Mutations in a nanobody directed at a Pseudomonadota DNA-binding protein

Target, a DNA-binding protein from Pseudomonadota or possibly one domain of it: MKKTLIRAASVVAASVGWTGANAHHALSANYIEEVGEVEGVVVEVFWANPHVHYYVEVTGADGSTRIWDLESSNLNGMASAGWSRDTIQVGDRIRVSGRMGREGRPRLALDRESLEIIE

Starting nanobody (VHH, 123 residues): QVQLVESGGGLVQAGGSLRLSCAASGSISRILLMGWYRQAPGKERELVAAITITGRTNYADSVKGRFTISRDNAKNTVYLQMNSLKPEDTAVYYCNFQAVDLGDPNGPIYDYWGKGTPVTVSS

Predicted structure:
């Protein structure tokens, strides 16, 4: 069994019994409402439609590592926010927040305004 | 189907060296992280070393300076050079790849594990 370390706030409150999807929960196919934070080193930038992805190595206190998938918008949305392929580069240490992935998966719907480049 | 195959394990005297290798077969690409874990009898599996696609490495404190991880991206292969081996390095060593499906970056990150290769270090 592999270990996953998350530097985000704990889990929670999975609400069972959703009777249907609505617009506010369209993103809930892969993400929940809980916001978490991750910090780690960027190991890949996938700059393409339909979604830009940043893959970040997160190392836990016990030395174990896990790759996180930070999903953002399509290329037009990135450009409209002033982001380019070089905004975050492989090797950067970053801290970001966003909606956490379902079922403890190491994914995050990236909040671009949360970005902090540390090193 | 993706299979990871370890090789290079065996019996060695303390102070000796072994070189482990692990190669992926099947339809796998975009391997973001390659690593080696080990599990001694009665203990939990622990990380030994990991290396990212860009070559950044992370080592357990107990092996720093003695073990070196490297990867060959063209062959989808990871290596562990184990020098100055000690009896406490005795364990089954497993390789692990974390990869995204080549054609589906919106899909999950997959973990692939090898079957393990035993390493015994005798006094």

The site lay mainly on target strands, where hydrophobic V43, F46, Y55 and I67 mixed with charged E44, E57 and R66, and extended onto loop residues such as P50 and V90. The binder met it with all three CDR loops and part of the framework. Numbering is sequential along each chain rather than by an antibody scheme. All binding outcomes came from scoring predicted structures, so neither structures nor outcomes were measured. Each variant was made from the current lead, initially the starting nanobody.

L32→V, in CDR1, seemed to hurt predicted binding severely and was dropped. The leucine had rested against target E44, Y55 and I67, whereas the valine variant could not be placed reliably on the target. Valine is shorter and branches nearer the backbone, so it may have been unable to span these residues.

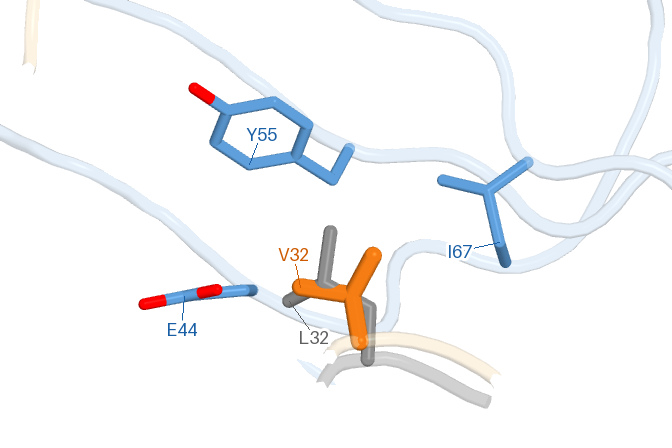
L32→V beside target E44, Y55 and I67, with the old side chain gray, the new one orange and target residues blue. Each close-up shows one of several predicted models, with close polar atoms joined by dashes; the text goes by what most predictions agree on, which may be fewer bonds.

L32→R was a probable large impairment in the prediction and was also discarded. Again, no dependable binding pose emerged. Arginine has ample length but would bring a charge to the largely nonpolar surface of target Y55 and I67. Together, the two variants suggested that both the shape and the hydrophobicity of leucine mattered.

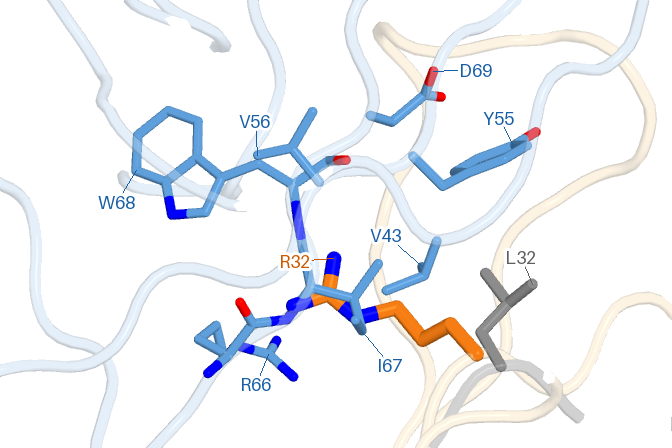
L32→R laid onto the earlier design's pose, among target residues including V43, Y55, I67 and D69.

L33→F, at the next CDR1 position, gave a binder predicted to be far tighter and became the current lead. Leucine had touched only target I67, while phenylalanine also covered T65. Binder T54 gained contact with target V43, and binder Q98 formed a hydrogen bond to the target T65 backbone, although binder N58 lost its bond to the target G63 backbone. The larger nonpolar group plausibly seated the binder better along this strand.

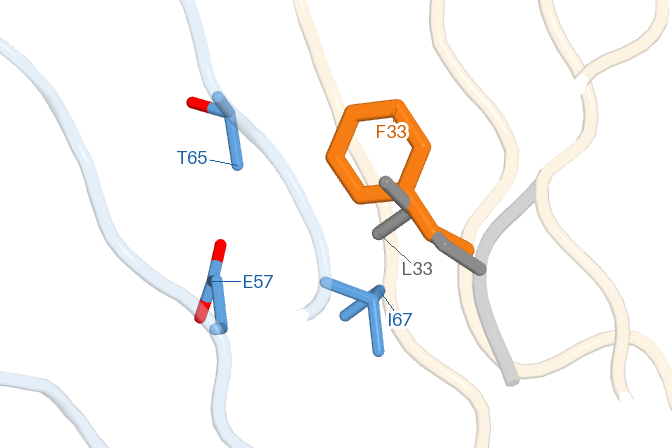
L33→F with target E57, T65 and I67.

Scoring placed the modelled pair I53→V and L102→V far below the current lead, which was kept. In CDR2, valine preserved the contact with target V43, but in CDR3 it lost leucine's contact with target F46. Binder R30 and I109 also stopped packing against target E44 and W68, respectively. Shortening two side chains probably buried less nonpolar surface, though neither mutation was tested alone.

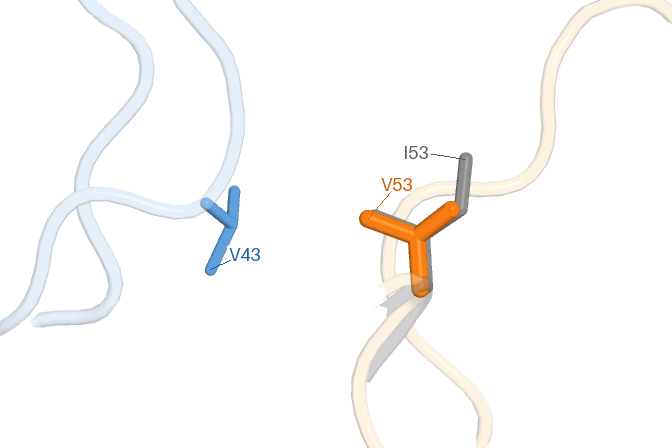
I53→V with target V43.

R56→P, in CDR2, seemed not to matter for predicted binding and was not adopted. Arginine had lain against target V41 and formed a salt bridge with E57, but also sat near the target's positive R93. Proline made no lasting contact. Relief of that repulsion may have offset the lost attractions.

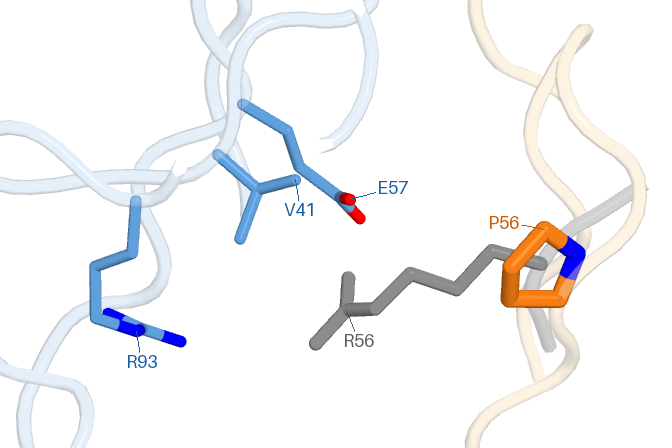
R56→P with target V41, E57 and R93.

F33→H was computed to be a probable major impairment, so phenylalanine stayed. Histidine still touched target I67 and exchanged packing against T65 for a hydrogen bond. However, binder Q98 lost its bond to the target T65 backbone, and binder I109 left target W68. A polar ring appeared to be a poor substitute for a hydrophobic one here, even with a hydrogen-bonding partner available.

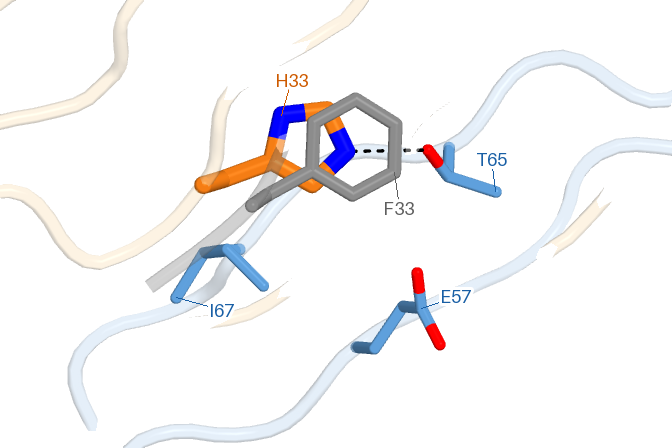
F33→H with target E57, T65 and I67.

L102→W with P105→Y, both in CDR3, gave a binder predicted to be far looser than the current lead, and neither was kept. Leucine had contacted target F46, and proline both F46 and H53. The variant had no reliable placement. Two bulky rings may have crowded this patch, or removing proline may have loosened the loop.

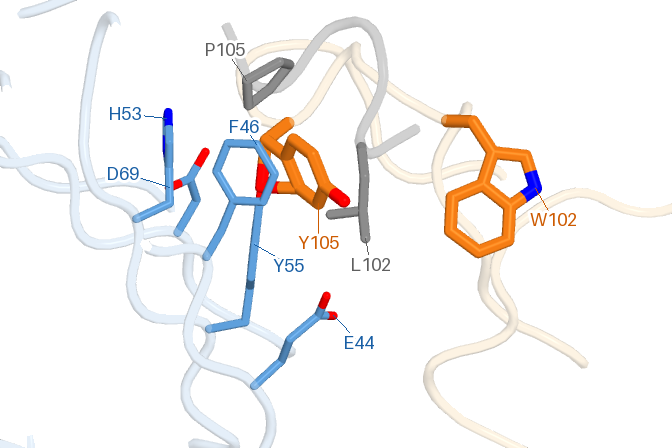
P105→Y and L102→W with target E44, F46, H53, Y55 and D69.

Scoring put the modelled combination of R56→G and D111→E level with the current lead, which stood. Glycine gave up arginine's contacts with target V41 and E57, along with its proximity to R93. In CDR3, the longer glutamate formed a salt bridge with target R66, which aspartate had only grazed in this lead, while binder I109 lost contact with target W68. These changes may have cancelled, or each may have been small.

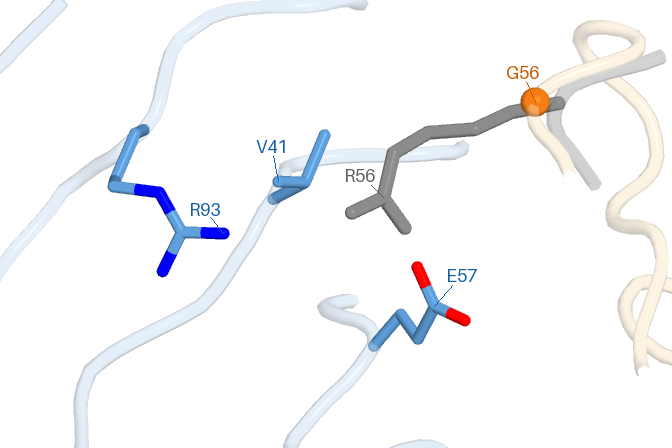
R56→G with target V41, E57 and R93.

V100→I with N106→Q, both in CDR3, seemed to help predicted binding, and both entered the current lead. Isoleucine lay against target Y55, as valine had. Asparagine had made a backbone hydrogen bond with target R107, whereas glutamine met target P50 and hydrogen-bonded to H53. Binder R56 lost contact with target V41. Glutamine's reach or isoleucine's extra nonpolar bulk could explain the gain, but the two were not separated.

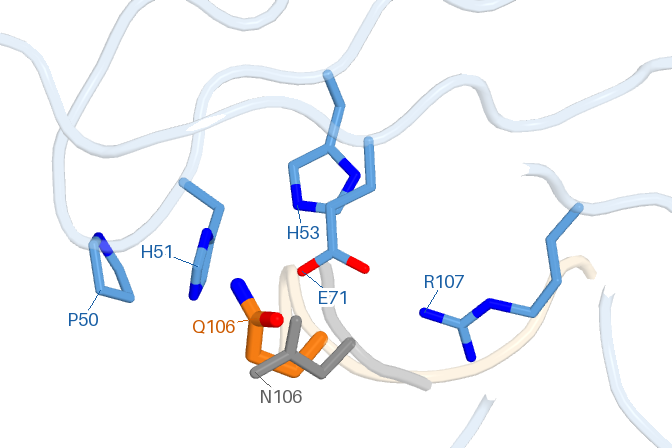
N106→Q with target P50, H51, H53, E71 and R107.

F33→L with T54→I was a probable improvement in the prediction and became the current lead. The restored leucine touched target R66 as well as T65 and I67. In CDR2, isoleucine kept threonine's contact with target V43 and added V90, a natural hydrophobic match. Binder R56 regained target V41, and binder Q106 bonded to the target H51 backbone. Binder N58 lost a hydrogen bond to target E57, and binder Q98 its packing against target I67. Neither mutation could be credited alone, but phenylalanine was evidently dispensable in this background despite its earlier benefit.

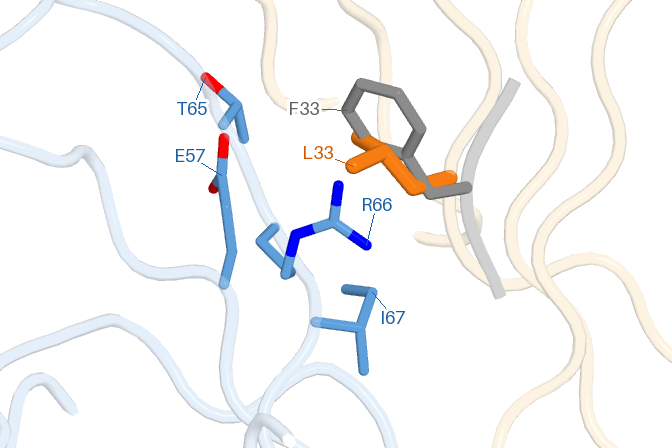
F33→L with target E57, T65, R66 and I67.

Q106→G with G107→Q gave a binder expected to be on par with the current lead and was not carried forward. Glycine at 106 gave up the packing and hydrogen bonds at target P50, H51 and H53, only brushing H53 and R107. Binder position 107 went from grazing target D69 to no persistent contact, while binder P105 gained target H53. The contacts did not readily explain why these losses cost so little.

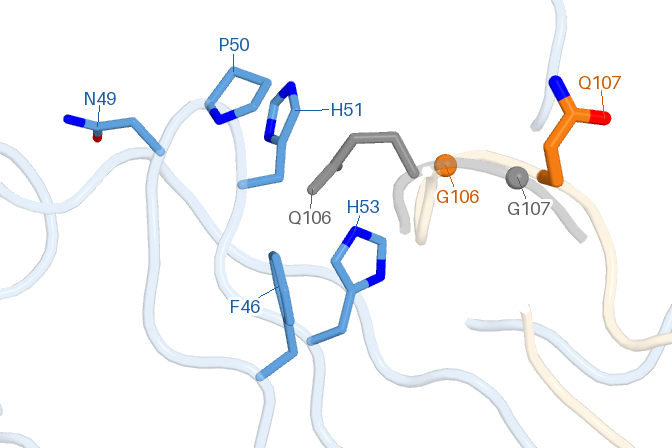
Q106→G and G107→Q with target F46, N49, P50, H51 and H53.

Scoring ranked the modelled pair R30→Q and R56→P far below the current lead, and it was rejected. In CDR1, R30 had packed against target E44 and formed a salt bridge with it, while binder R56 had engaged target V41 and E57. No trustworthy pose remained. Because R56→P alone had been tolerated in an earlier lead, losing the charge pair at target E44 was the likelier cause, although a joint effect remained possible.

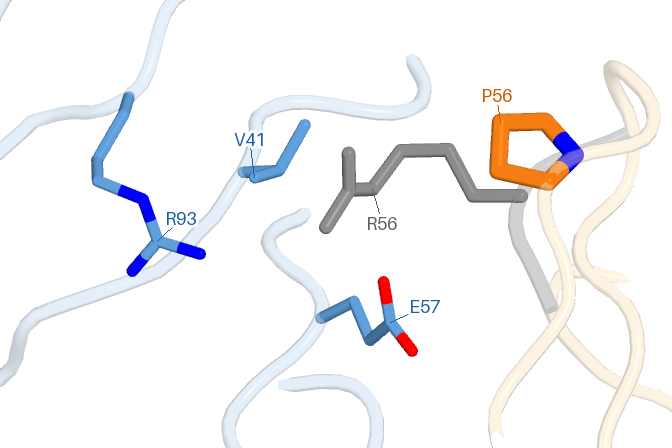
R56→P laid onto the earlier design's pose, with target V41, E57 and R93.

R56→T seemed to make little difference to predicted binding, and arginine was retained. Threonine only skimmed target E57, without arginine's salt bridge, V41 contact or like charge near R93. Binder Q106 lost its bond to the target H51 backbone, and binder D111 its salt bridge with target R66. As with proline and glycine, the result suggested that arginine's net contribution was small.

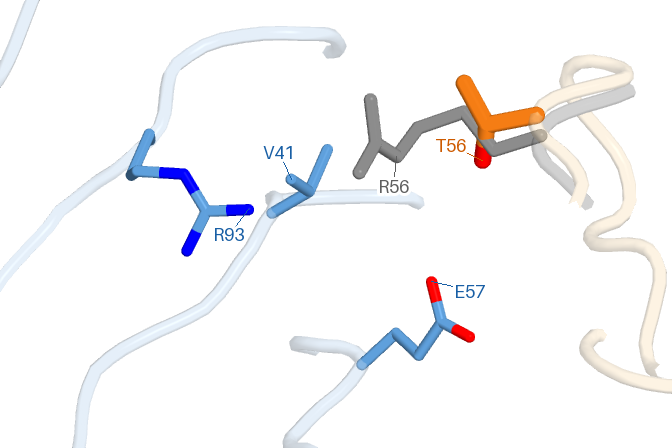
R56→T with target V41, E57 and R93.

I100→V with D111→P was computed to be a probable impairment and was set aside. Valine still touched target Y55, but proline could not replace aspartate's salt bridge with target R66. Binder I109 lost target W68 and D69, binder R30 shifted its packing from target E44 to F46, and binder Q106 also gained F46. The lost charge, proline's backbone constraint or the smaller side chain at 100 could each have contributed.

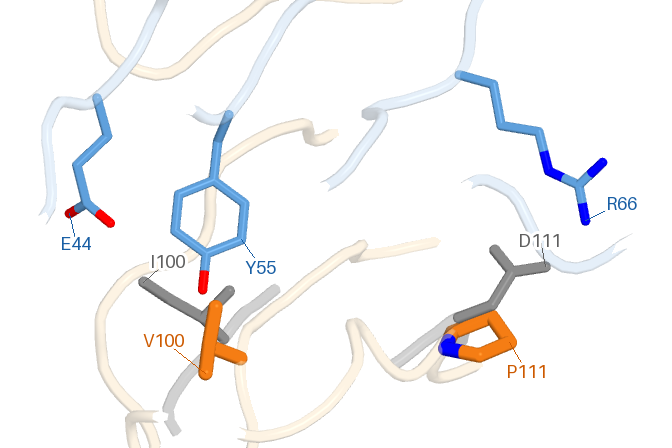
I100→V and D111→P with target E44, Y55 and R66.

L33→M gave a binder predicted to be about as tight as the current lead and did not replace it. Methionine covered target T65, R66 and I67 just as leucine had, and binder Q98 regained packing against target I67. A flexible nonpolar chain of similar size apparently served equally well.

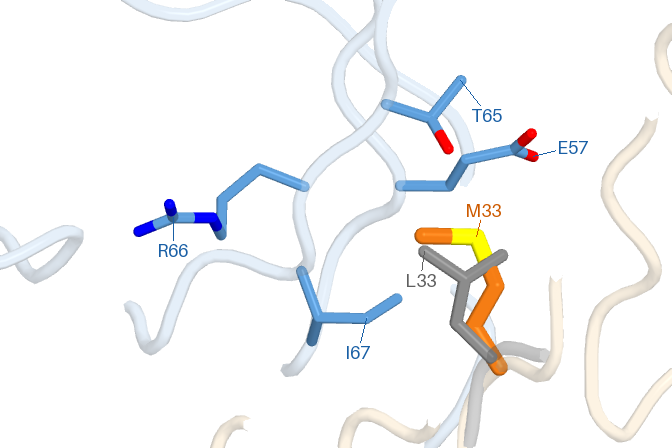
L33→M with target E57, T65, R66 and I67.

The best design overall carried T54→I, V100→I and N106→Q, with position 33 back at leucine. Its interface was modelled with confidence, and its predicted binding was far better than that of the starting nanobody.

Final sequence: QVQLVESGGGLVQAGGSLRLSCAASGSISRILLMGWYRQAPGKERELVAAITIIGRTNYADSVKGRFTISRDNAKNTVYLQMNSLKPEDTAVYYCNFQAIDLGDPQGPIYDYWGKGTPVTVSS

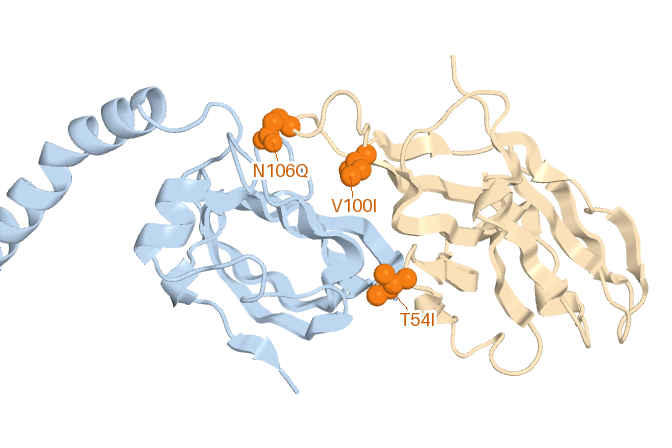
The whole final complex, with the target pale blue, the binder pale orange and side chains that differ from the start as orange spheres.

Overall, the predictions favored hydrophobic coverage of the target's strands. Binder L32, I100 and I109 converged on target Y55, with L32 and I109 also reaching I67, while binder I53 and I54 covered target V43, and I54 reached V90. Binder position 33 suited a sizeable nonpolar side chain over target T65 and I67, whether leucine, methionine or, in an earlier background, phenylalanine. Around this core, the favored design paired binder R30 with target E44 and binder D111 with target R66, set binder P105 against target F46, and hydrogen-bonded to the target backbone through binder Y37 and Q98.

Binder positions 56 and 106 appeared more permissive than their contacts implied. The predictions argued against a shorter or positively charged residue at binder position 32 and a polar ring at 33. On the less direct evidence of paired mutations, they also disfavored trimming 53 and 102, placing large aromatics at 102 and 105, removing the charge at 30, and combining proline at 111 with a smaller residue at 100.